# Side-chain chemistry at a nanobody–antitoxin interface

The target is a HicB-like antitoxin domain-containing protein from Bacteroidota.

Target sequence: MTITAIIEQGEDGWLVGQLKEFPAVIDQGKTVEELKQNLLAGLQFYLEVQADLTTQEYAGRTYTQESLVA

Starting nanobody, numbered sequentially along the chain: EVQLVESGGGLVQAGGSLGLSCSASGLLLVFGIMGWYRQAPGKQREFVARITISGSINYADTVKGRFTISRDNAKNTVYLQMNSLKPEDTAVYYCSSQPSLDERYWGQGTLVTVSS

Backbone model:
Amino acid sequence: MTITAIIEQGEDGWLVGQLKEFPAVIDQGKTVEELKQNLLAGLQFYLEVQADLTTQEYAGRTYTQESLVA
Amino acid sequence: EVQLVESGGGLVQAGGSLGLSCSASGLLLVFGIMGWYRQAPGKQREFVARITISGSINYADTVKGRFTISRDNAKNTVYLQMNSLKPEDTAVYYCSSQPSLDERYWGQGTLVTVSS
Repeated sequence: MTITAIIEQGEDGWLVGQLKEFPAVIDQGKTVEELKQNLLAGLQFYLEVQADLTTQEYAGRTYTQESLVA
Repeated sequence: EVQLVESGGGLVQAGGSLGLSCSASGLLLVFGIMGWYRQAPGKQREFVARITISGSINYADTVKGRFTISRDNAKNTVYLQMNSLKPEDTAVYYCSSQPSLDERYWGQGTLVTVSS
């Protein structure tokens, strides 16, 4: 699966970008390369936060977890 | 409903320090871009600082080295520490949250006055 950055010119000469497949992941960079690195780091953090929020929905409930590796 | 509330503004002598905070309800500040802007009397609102989900930080050249943006995700709060203040830093300071490229929210503003 390819993850795509949509990139615009931002303030003060910075680039601003958003992940097409994960629209809540938005970041910035002085270059396209920096912006891509920041977007990927932002995606990792986004997924960690979303995983925590999902787990909180199961607070006080009986459940199991299984890992999937692709 | 999204609300951003700034606090910490006031009167300070040149060379002094102030800490501003911005608390949010109705959205998570950790997502998207959060920032501080300011507007001096008779001037357009100008960029001061921003921080992104990855932790990328940018400052306006006029405040670099003197101001520090930070956040506390557990408190859903973003901060602006202002050191070595100058009279030209006098402005209403606004917190901004941009949860998407097409969506931006503003706080009511907090006044910072720096006397010489």

All structures and effects on binding described here are computational predictions, not measurements.

## 1. Thr52→His

Thr52, in the binder's CDR2, hydrogen-bonds to target Asp27 and rests against both Asp27 and Gln28, which lie in a strand. With histidine there, predicted binding is much weaker, and the starting design remains the current lead.

The mutant has no reliable modelled pose, so its contacts cannot be read. Plausibly, the ring is too large for the site and cannot replace threonine's hydroxyl.

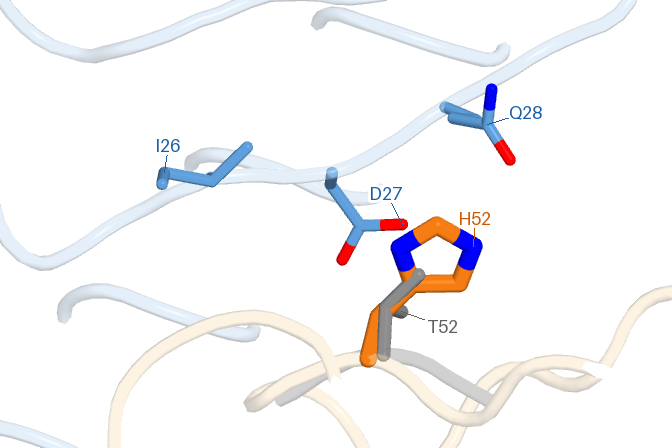
Thr52→His near target Ile26, Asp27 and Gln28, with the old side chain in gray, the new one in orange and target residues in blue. Each close-up shows one of several predicted models, with close polar atoms joined by dashes; the text counts only contacts that most of the models share.

## 2. Ile53→Pro and Ser100→Arg

The binder's Ile53, in CDR2, lies against helical target residues Gly42, Phe45 and Tyr46, while Ser100, in CDR3, only grazes target Ile26. Predicted binding is stronger, and this mutant becomes the current lead.

Pro53 just brushes target Ile26, Asp27 and Phe45, and Arg100 reaches Pro23 in a target loop. Binder Asn58 gains a hydrogen bond to target Asp12, and binder Leu101 adds contacts with target Ile6 and Gly17. Proline may stiffen CDR2 and arginine may help seat CDR3, but their contributions cannot be separated.

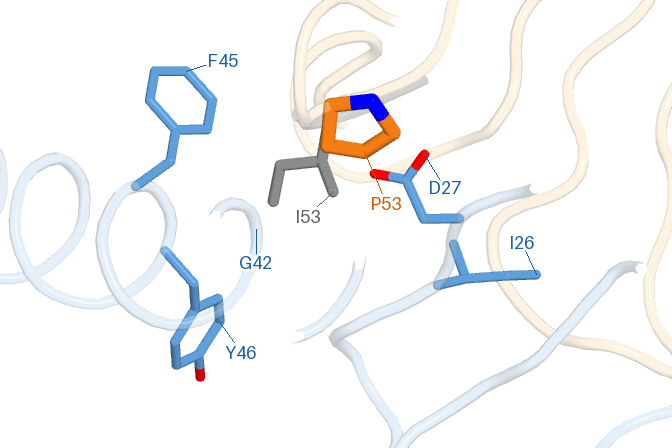
Ile53→Pro with target Ile26, Asp27, Gly42, Phe45 and Tyr46.

## 3. Phe31→Leu and Thr52→Ile

Phe31, in the binder's CDR1, covers helical target residues Tyr46, Val49 and Gln50, and Thr52 hydrogen-bonds to target Asp27. Together the changes give far weaker predicted binding and are dropped.

No dependable pose emerges. Leucine gives up an aromatic face and isoleucine gives up a hydroxyl, so either could be responsible.

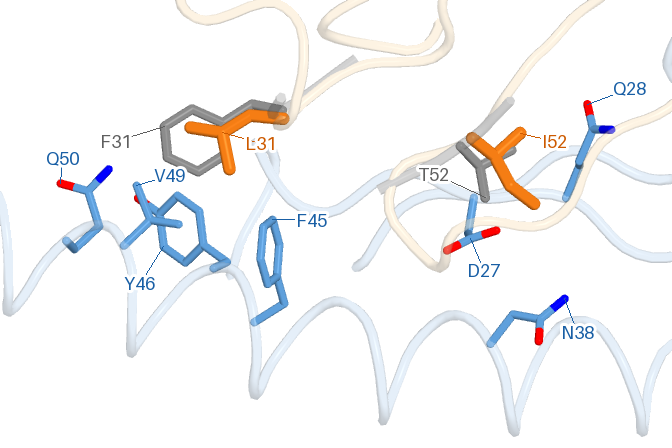
Phe31→Leu and Thr52→Ile with target residues including Asp27, Gln28, Tyr46, Val49 and Gln50.

## 4. Ser56→His and Leu101→Ile

In CDR2, binder Ser56 hydrogen-bonds to target Gln28. In CDR3, Leu101 nestles among target strand residues Ile6, Glu8, Val16, Gly17 and Gln18, and its backbone bonds to Gln18. Predicted binding becomes much weaker, so neither change is kept.

His56 leans on target Trp14 and makes no bond to Gln28. Ile101 retains only its packing with target Gly17 and Gln18, perhaps because branching nearer the backbone shortens its reach. Binder Asn58 also loses its bond to target Asp12. Both changed sites give something up, so neither can be singled out.

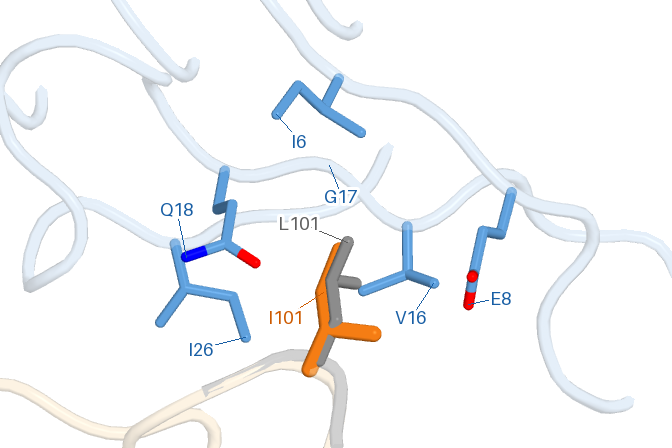
Leu101→Ile with target Ile6, Glu8, Val16, Gly17, Gln18 and Ile26.

## 5. Pro99→Tyr

The binder's Pro99, in CDR3, skims target Pro23, Ala24 and Ile26. Tyrosine makes predicted binding weaker, and proline stays.

The new ring only brushes target Gln18, Pro23 and Ile26, while binder Asn58 picks up a bond to target Gln28. These contacts do not explain the loss, though a bulky ring may disturb the loop.

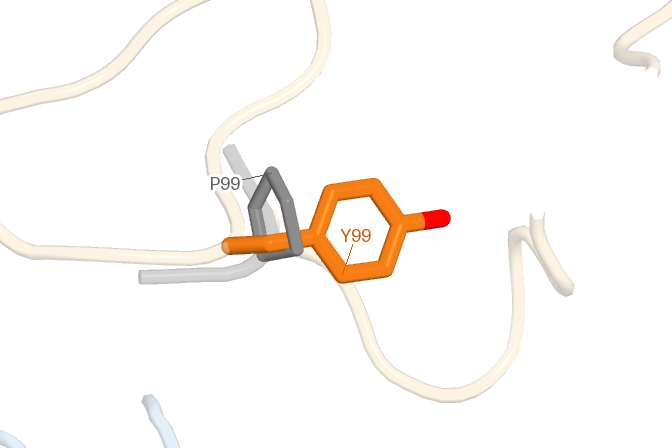
Pro99→Tyr, with no target residue near enough to be drawn.

## 6. Gly32→Ala

Gly32, in the binder's CDR1, makes glancing contact with target Ile26. Predicted binding is essentially unchanged by alanine, and the current lead keeps glycine.

Ala32 touches the same residue just as lightly, and binder Phe31 adds contact with target Phe45. There seems to be room for a methyl group, but little for it to do.

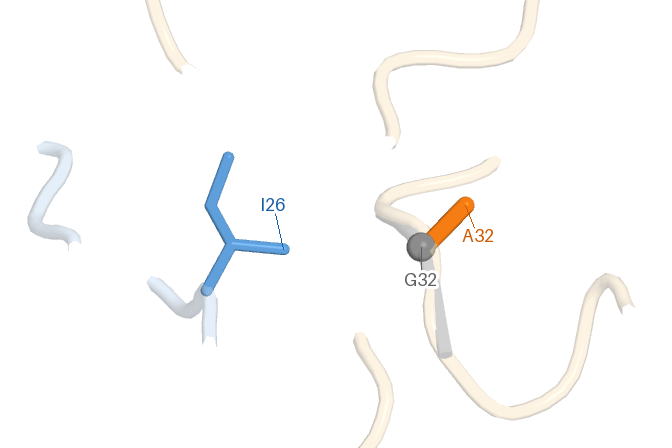
Gly32→Ala beside target Ile26.

## 7. Arg50→Asn

Binder Arg50, in CDR2, forms salt bridges with target Glu11 and Asp12, and both hydrogen-bonds to and lies against target Gln28. The asparagine mutant has stronger predicted binding and takes over as the current lead.

Asn50 keeps only the hydrogen bond to Gln28. Binder Phe47 now meets target Glu11, and binder Asn58 loses its bond to target Asp12. Salt bridges can be worth less than they look, since charged groups must shed water and a long side chain must give up motion. A compact amide may serve Gln28 at lower cost.

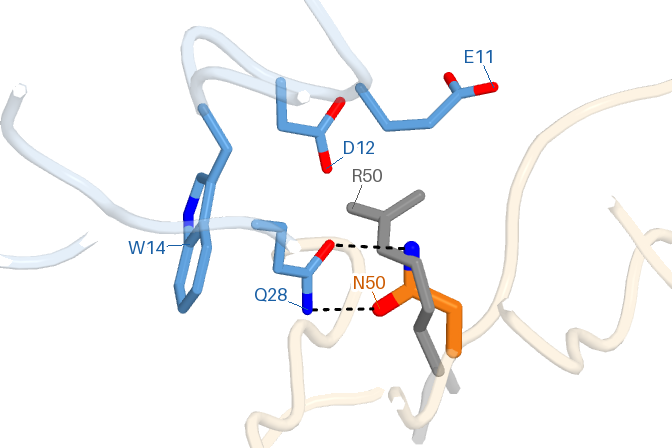
Arg50→Asn with target Glu11, Asp12, Trp14 and Gln28.

## 8. Pro53→Phe

The binder's Pro53 sits lightly against target Ile26, Asp27 and Phe45. Phenylalanine leads to weaker predicted binding and is not adopted.

Phe53 does pack against target Phe45, but binder Val30 loses its own contact there. Binder Ser54 also loses its backbone bond to target Asp27 and its contact with Asn38. The larger ring probably gains its contact by displacing its neighbours.

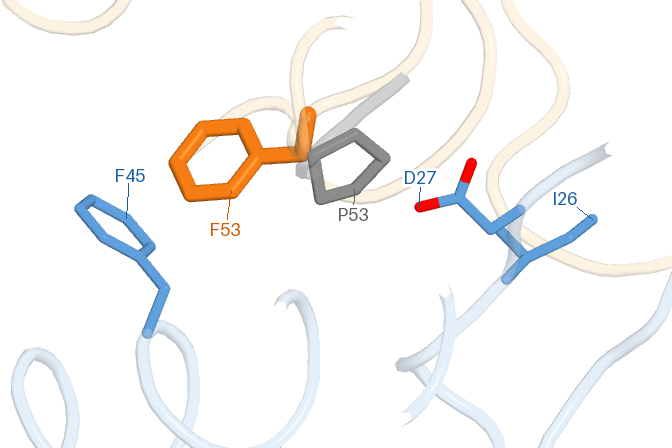
Pro53→Phe with target Ile26, Asp27 and Phe45.

## 9. Asn50→Leu

Binder Asn50 hydrogen-bonds to target Gln28. With leucine, similar in size but nonpolar, predicted binding is far weaker, so asparagine is retained.

Leu50 presses on Gln28 without bonding to it, and binder Ser56 loses its hydrogen bond to that residue too. Extra packing, from binder Ile33 on target Gln28 and binder Pro53 on target Ile26, does not compensate. Arginine and asparagine both offer Gln28 a polar partner, which appears to be what this position needs.

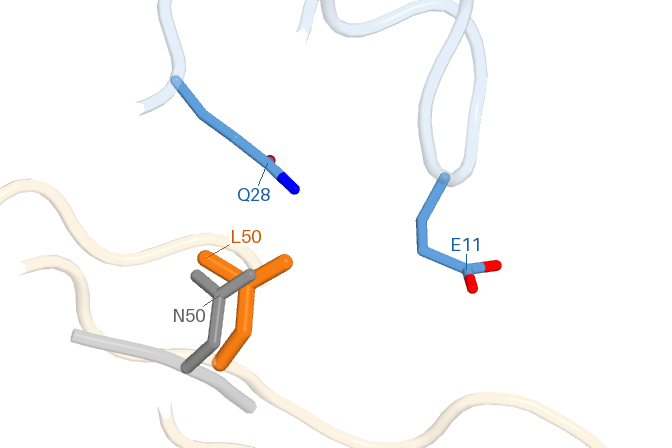
Asn50→Leu with target Glu11 and Gln28.

## 10. Thr52→Ile

The binder's Thr52, bonded to target Asp27 and lying against Gln28, now changes to isoleucine on its own. Much weaker predicted binding follows, and the current lead stands.

Again there is no trustworthy pose. Isoleucine shares threonine's branching but is larger and lacks the hydroxyl, so it may crowd Asp27 while leaving it without a partner. This change could account for the result of mutant 3, leaving the effect of Phe31→Leu unknown.

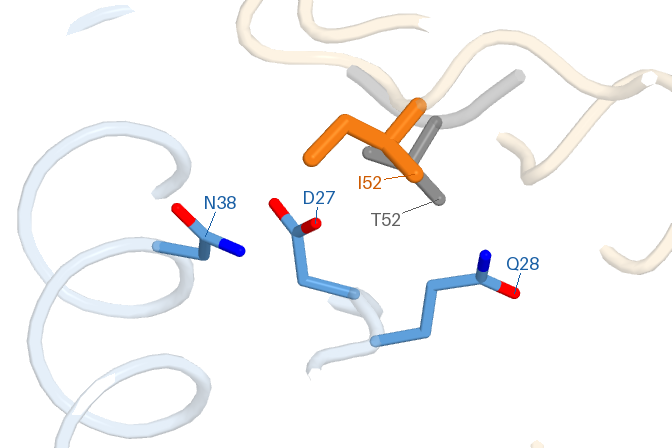
Thr52→Ile with target Asp27, Gln28 and Asn38.

## 11. Ser54→Gly

Ser54, in the binder's CDR2, hydrogen-bonds to target Asp27 through both backbone and side chain, and touches Asn38 in a target helix. Removing the side chain makes predicted binding weaker, so serine stays.

Gly54 preserves the backbone bond but loses the rest, while binder Pro53 settles against target Ile26. The hydroxyl probably contributes in its own right, although glycine's flexibility may also carry a cost.

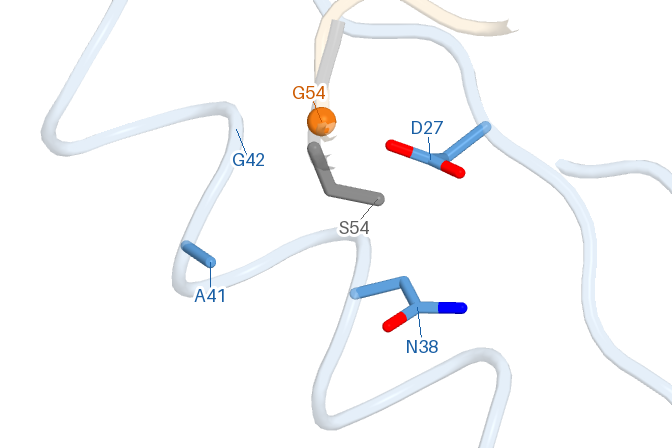
Ser54→Gly with target Asp27, Asn38, Ala41 and Gly42.

## 12. Asn58→Gln

In CDR2, binder Asn58 hydrogen-bonds to the backbone of target Glu11 and to Trp14, against which it also packs. Lengthening it by a methylene gives stronger predicted binding, and the mutant becomes the current lead.

Gln58 keeps the bond to the Glu11 backbone and the packing on Trp14, but no longer bonds to Trp14. The contacts alone do not explain the gain. Possibly the longer chain lets the amide reach the target backbone with less strain.

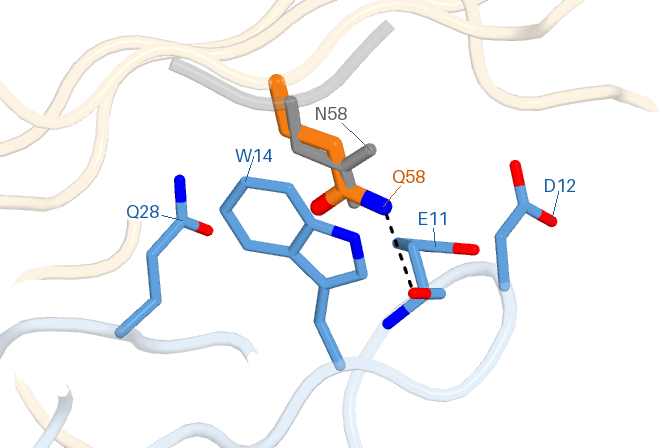
Asn58→Gln with target Glu11, Asp12, Trp14 and Gln28.

## 13. Ser54→Asp

Binder Ser54 donates hydrogen bonds to target Asp27 and contacts Asn38. With aspartate, predicted binding is far weaker, and the change is discarded.

Asp54 loses those interactions and places a negative charge near Asp27. New packing, of Asp54 on target Ala41 and binder Phe31 on target Leu53, does not make up for it. Glycine only removes the hydroxyl, whereas aspartate also adds likely repulsion, which fits the larger penalty.

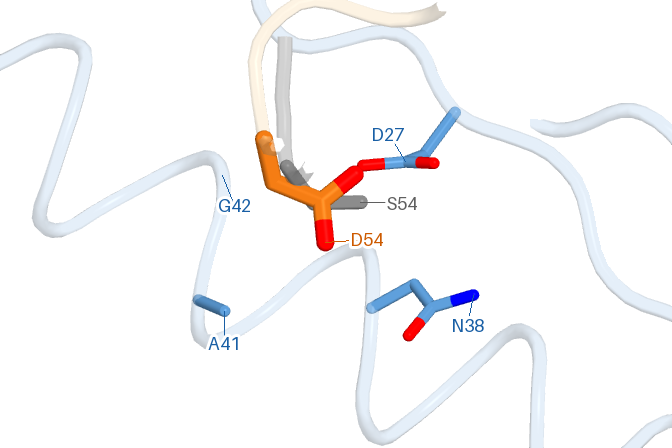
Ser54→Asp with target Asp27, Asn38, Ala41 and Gly42.

## 14. Ile57→Gln and Arg100→Trp

The binder's Ile57, in CDR2, grazes target Trp14 and Gln28, while Arg100 rests on target Pro23. This pair yields much weaker predicted binding, leaving the current lead in place.

Gln57 remains marginal, and Trp100 covers target Pro23 and Ala24. Binder Leu101 gains contact with target Ile26 but loses its backbone bond to Gln18. The indole may pull CDR3 out of position, although an effect of Gln57 on CDR2 cannot be excluded.

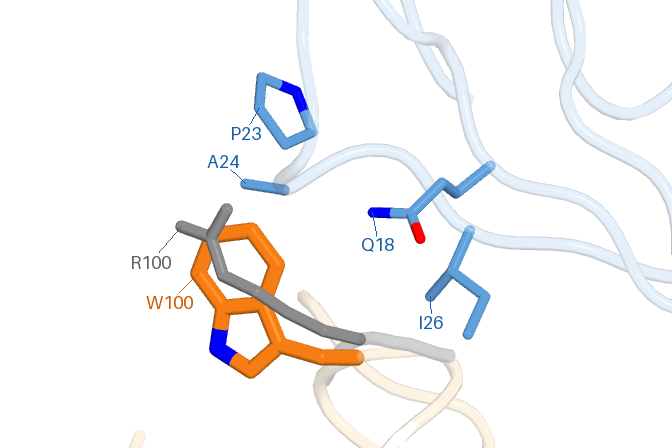
Arg100→Trp with target Gln18, Pro23, Ala24 and Ile26.

## 15. Pro53→Gly and Gln58→Asn

Binder Pro53 brushes target Ile26, Asp27 and Phe45, and Gln58 bonds to the backbone of target Glu11 while lying on Trp14. Predicted binding comes out weaker, and both changes are set aside.

Gly53 only skims target Asp27 and Phe45. Asn58 bonds to target Trp14 but not to the Glu11 backbone. Returning to asparagine undoes the gain of mutant 12 and may be enough to explain the result, so glycine's own effect is uncertain.

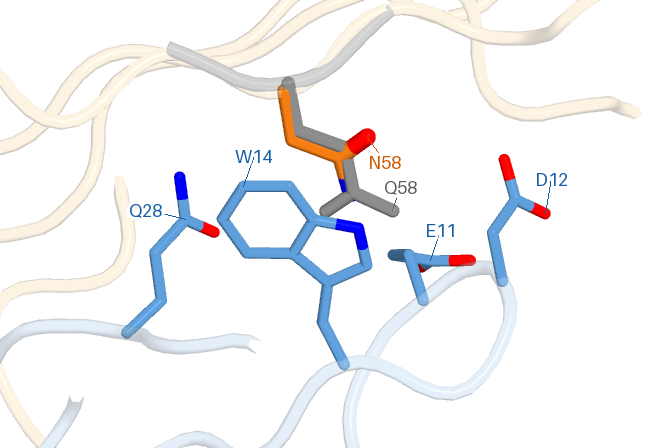
Gln58→Asn with target Glu11, Asp12, Trp14 and Gln28.

## 16. Pro99→Val

The binder's Pro99 has only faint contact with target Pro23, Ala24 and Ile26. Valine leaves predicted binding about the same and is not carried forward.

Val99 is similarly peripheral. Binder Arg100 adds a bond to the backbone of target Pro23 and contact with Ala24, with no clear benefit. Since valine is tolerated and tyrosine is not, compactness may matter more here than proline's rigidity.

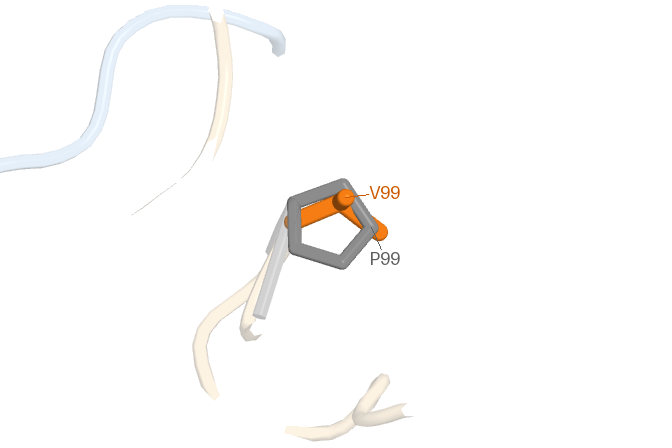
Pro99→Val, with no target residue close enough to appear.

## 17. Leu28→Gln

Leu28, in the binder's CDR1, just reaches Leu53 in a target helix. Predicted binding hardly moves with glutamine, and the current lead is unchanged.

The new side chain has no persistent contact with the target, while binder Phe31 gains contact with target Phe45. This position probably lies too far out on the rim to matter much.

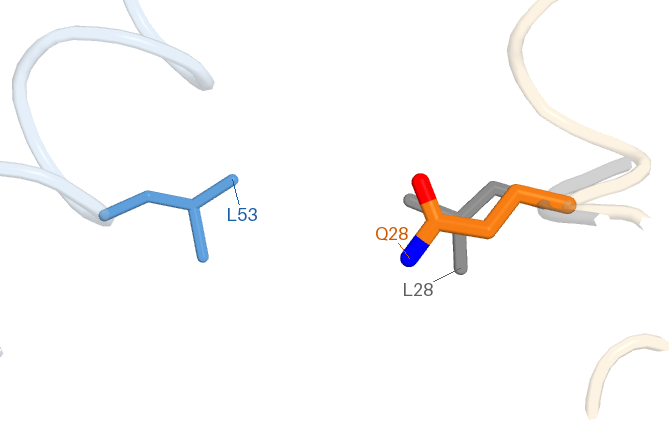
Leu28→Gln near target Leu53.

## 18. Thr52→Arg

Binder Thr52 hydrogen-bonds to target Asp27 and fits against Asp27 and Gln28. Arginine makes predicted binding much weaker, so threonine stays.

Although arginine could in principle pair with Asp27, no convincing pose is found. Histidine, isoleucine and arginine differ in chemistry, but all are larger than threonine and lack its hydroxyl, suggesting a tight site suited to a small hydrogen-bond donor.

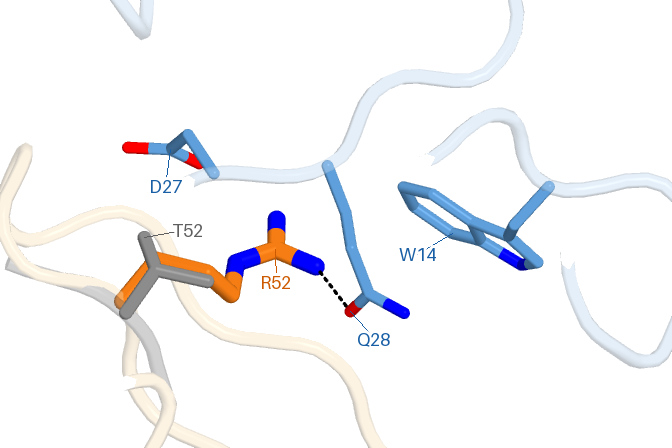
Thr52→Arg with target Trp14, Asp27 and Gln28.

## What the target asks of a binder

The best design overall is mutant 12, carrying Arg50→Asn, Ile53→Pro, Asn58→Gln and Ser100→Arg. Its predicted binding is much stronger than that of the starting nanobody, though confidence in its modelled interface is moderate.

Final sequence: EVQLVESGGGLVQAGGSLGLSCSASGLLLVFGIMGWYRQAPGKQREFVANITPSGSIQYADTVKGRFTISRDNAKNTVYLQMNSLKPEDTAVYYCSSQPRLDERYWGQGTLVTVSS

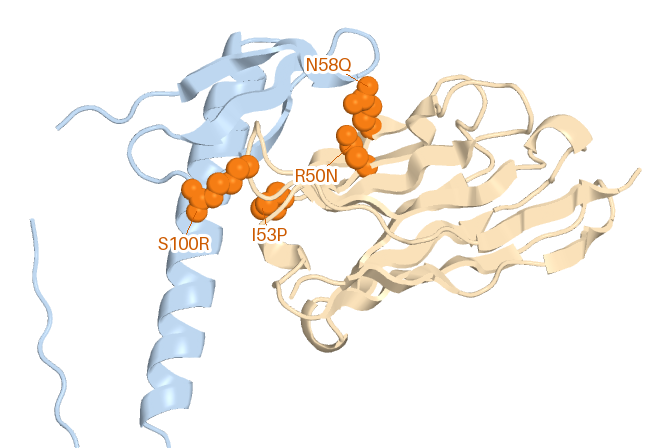
The final complex, with the target in pale blue, the binder in pale orange and side chains that differ from the start as orange spheres.

Above all, the predictions favor small, neutral, polar side chains in CDR2. Binder Thr52 and Ser54 serve target Asp27, while Asn50 and Ser56 serve target Gln28. At binder position 58, glutamine is preferred to asparagine, lying on target Trp14 and bonding to the backbone of Glu11.

Mostly nonpolar contacts flank this centre. Binder Val30 and Phe31 cover target Phe45, Tyr46 and Val49, binder Ile33 and Gln98 meet target Ile26, and framework Tyr37 and Phe47 engage target Glu11. In CDR3, Arg100 rests on target Pro23 and Leu101 fills the patch around target Val16 and Gln18. None of these positions is changed alone, so their individual importance is less certain.

The predictions argue against larger residues at binder position 52, a nonpolar residue at 50, a negative charge or missing side chain at 54, and aromatic bulk at 53 or 99. The modest changes tried at 28 and 32, and valine at 99, make little difference. Added packing is not favored when it costs the hydrogen bonds to target Asp27 and Gln28.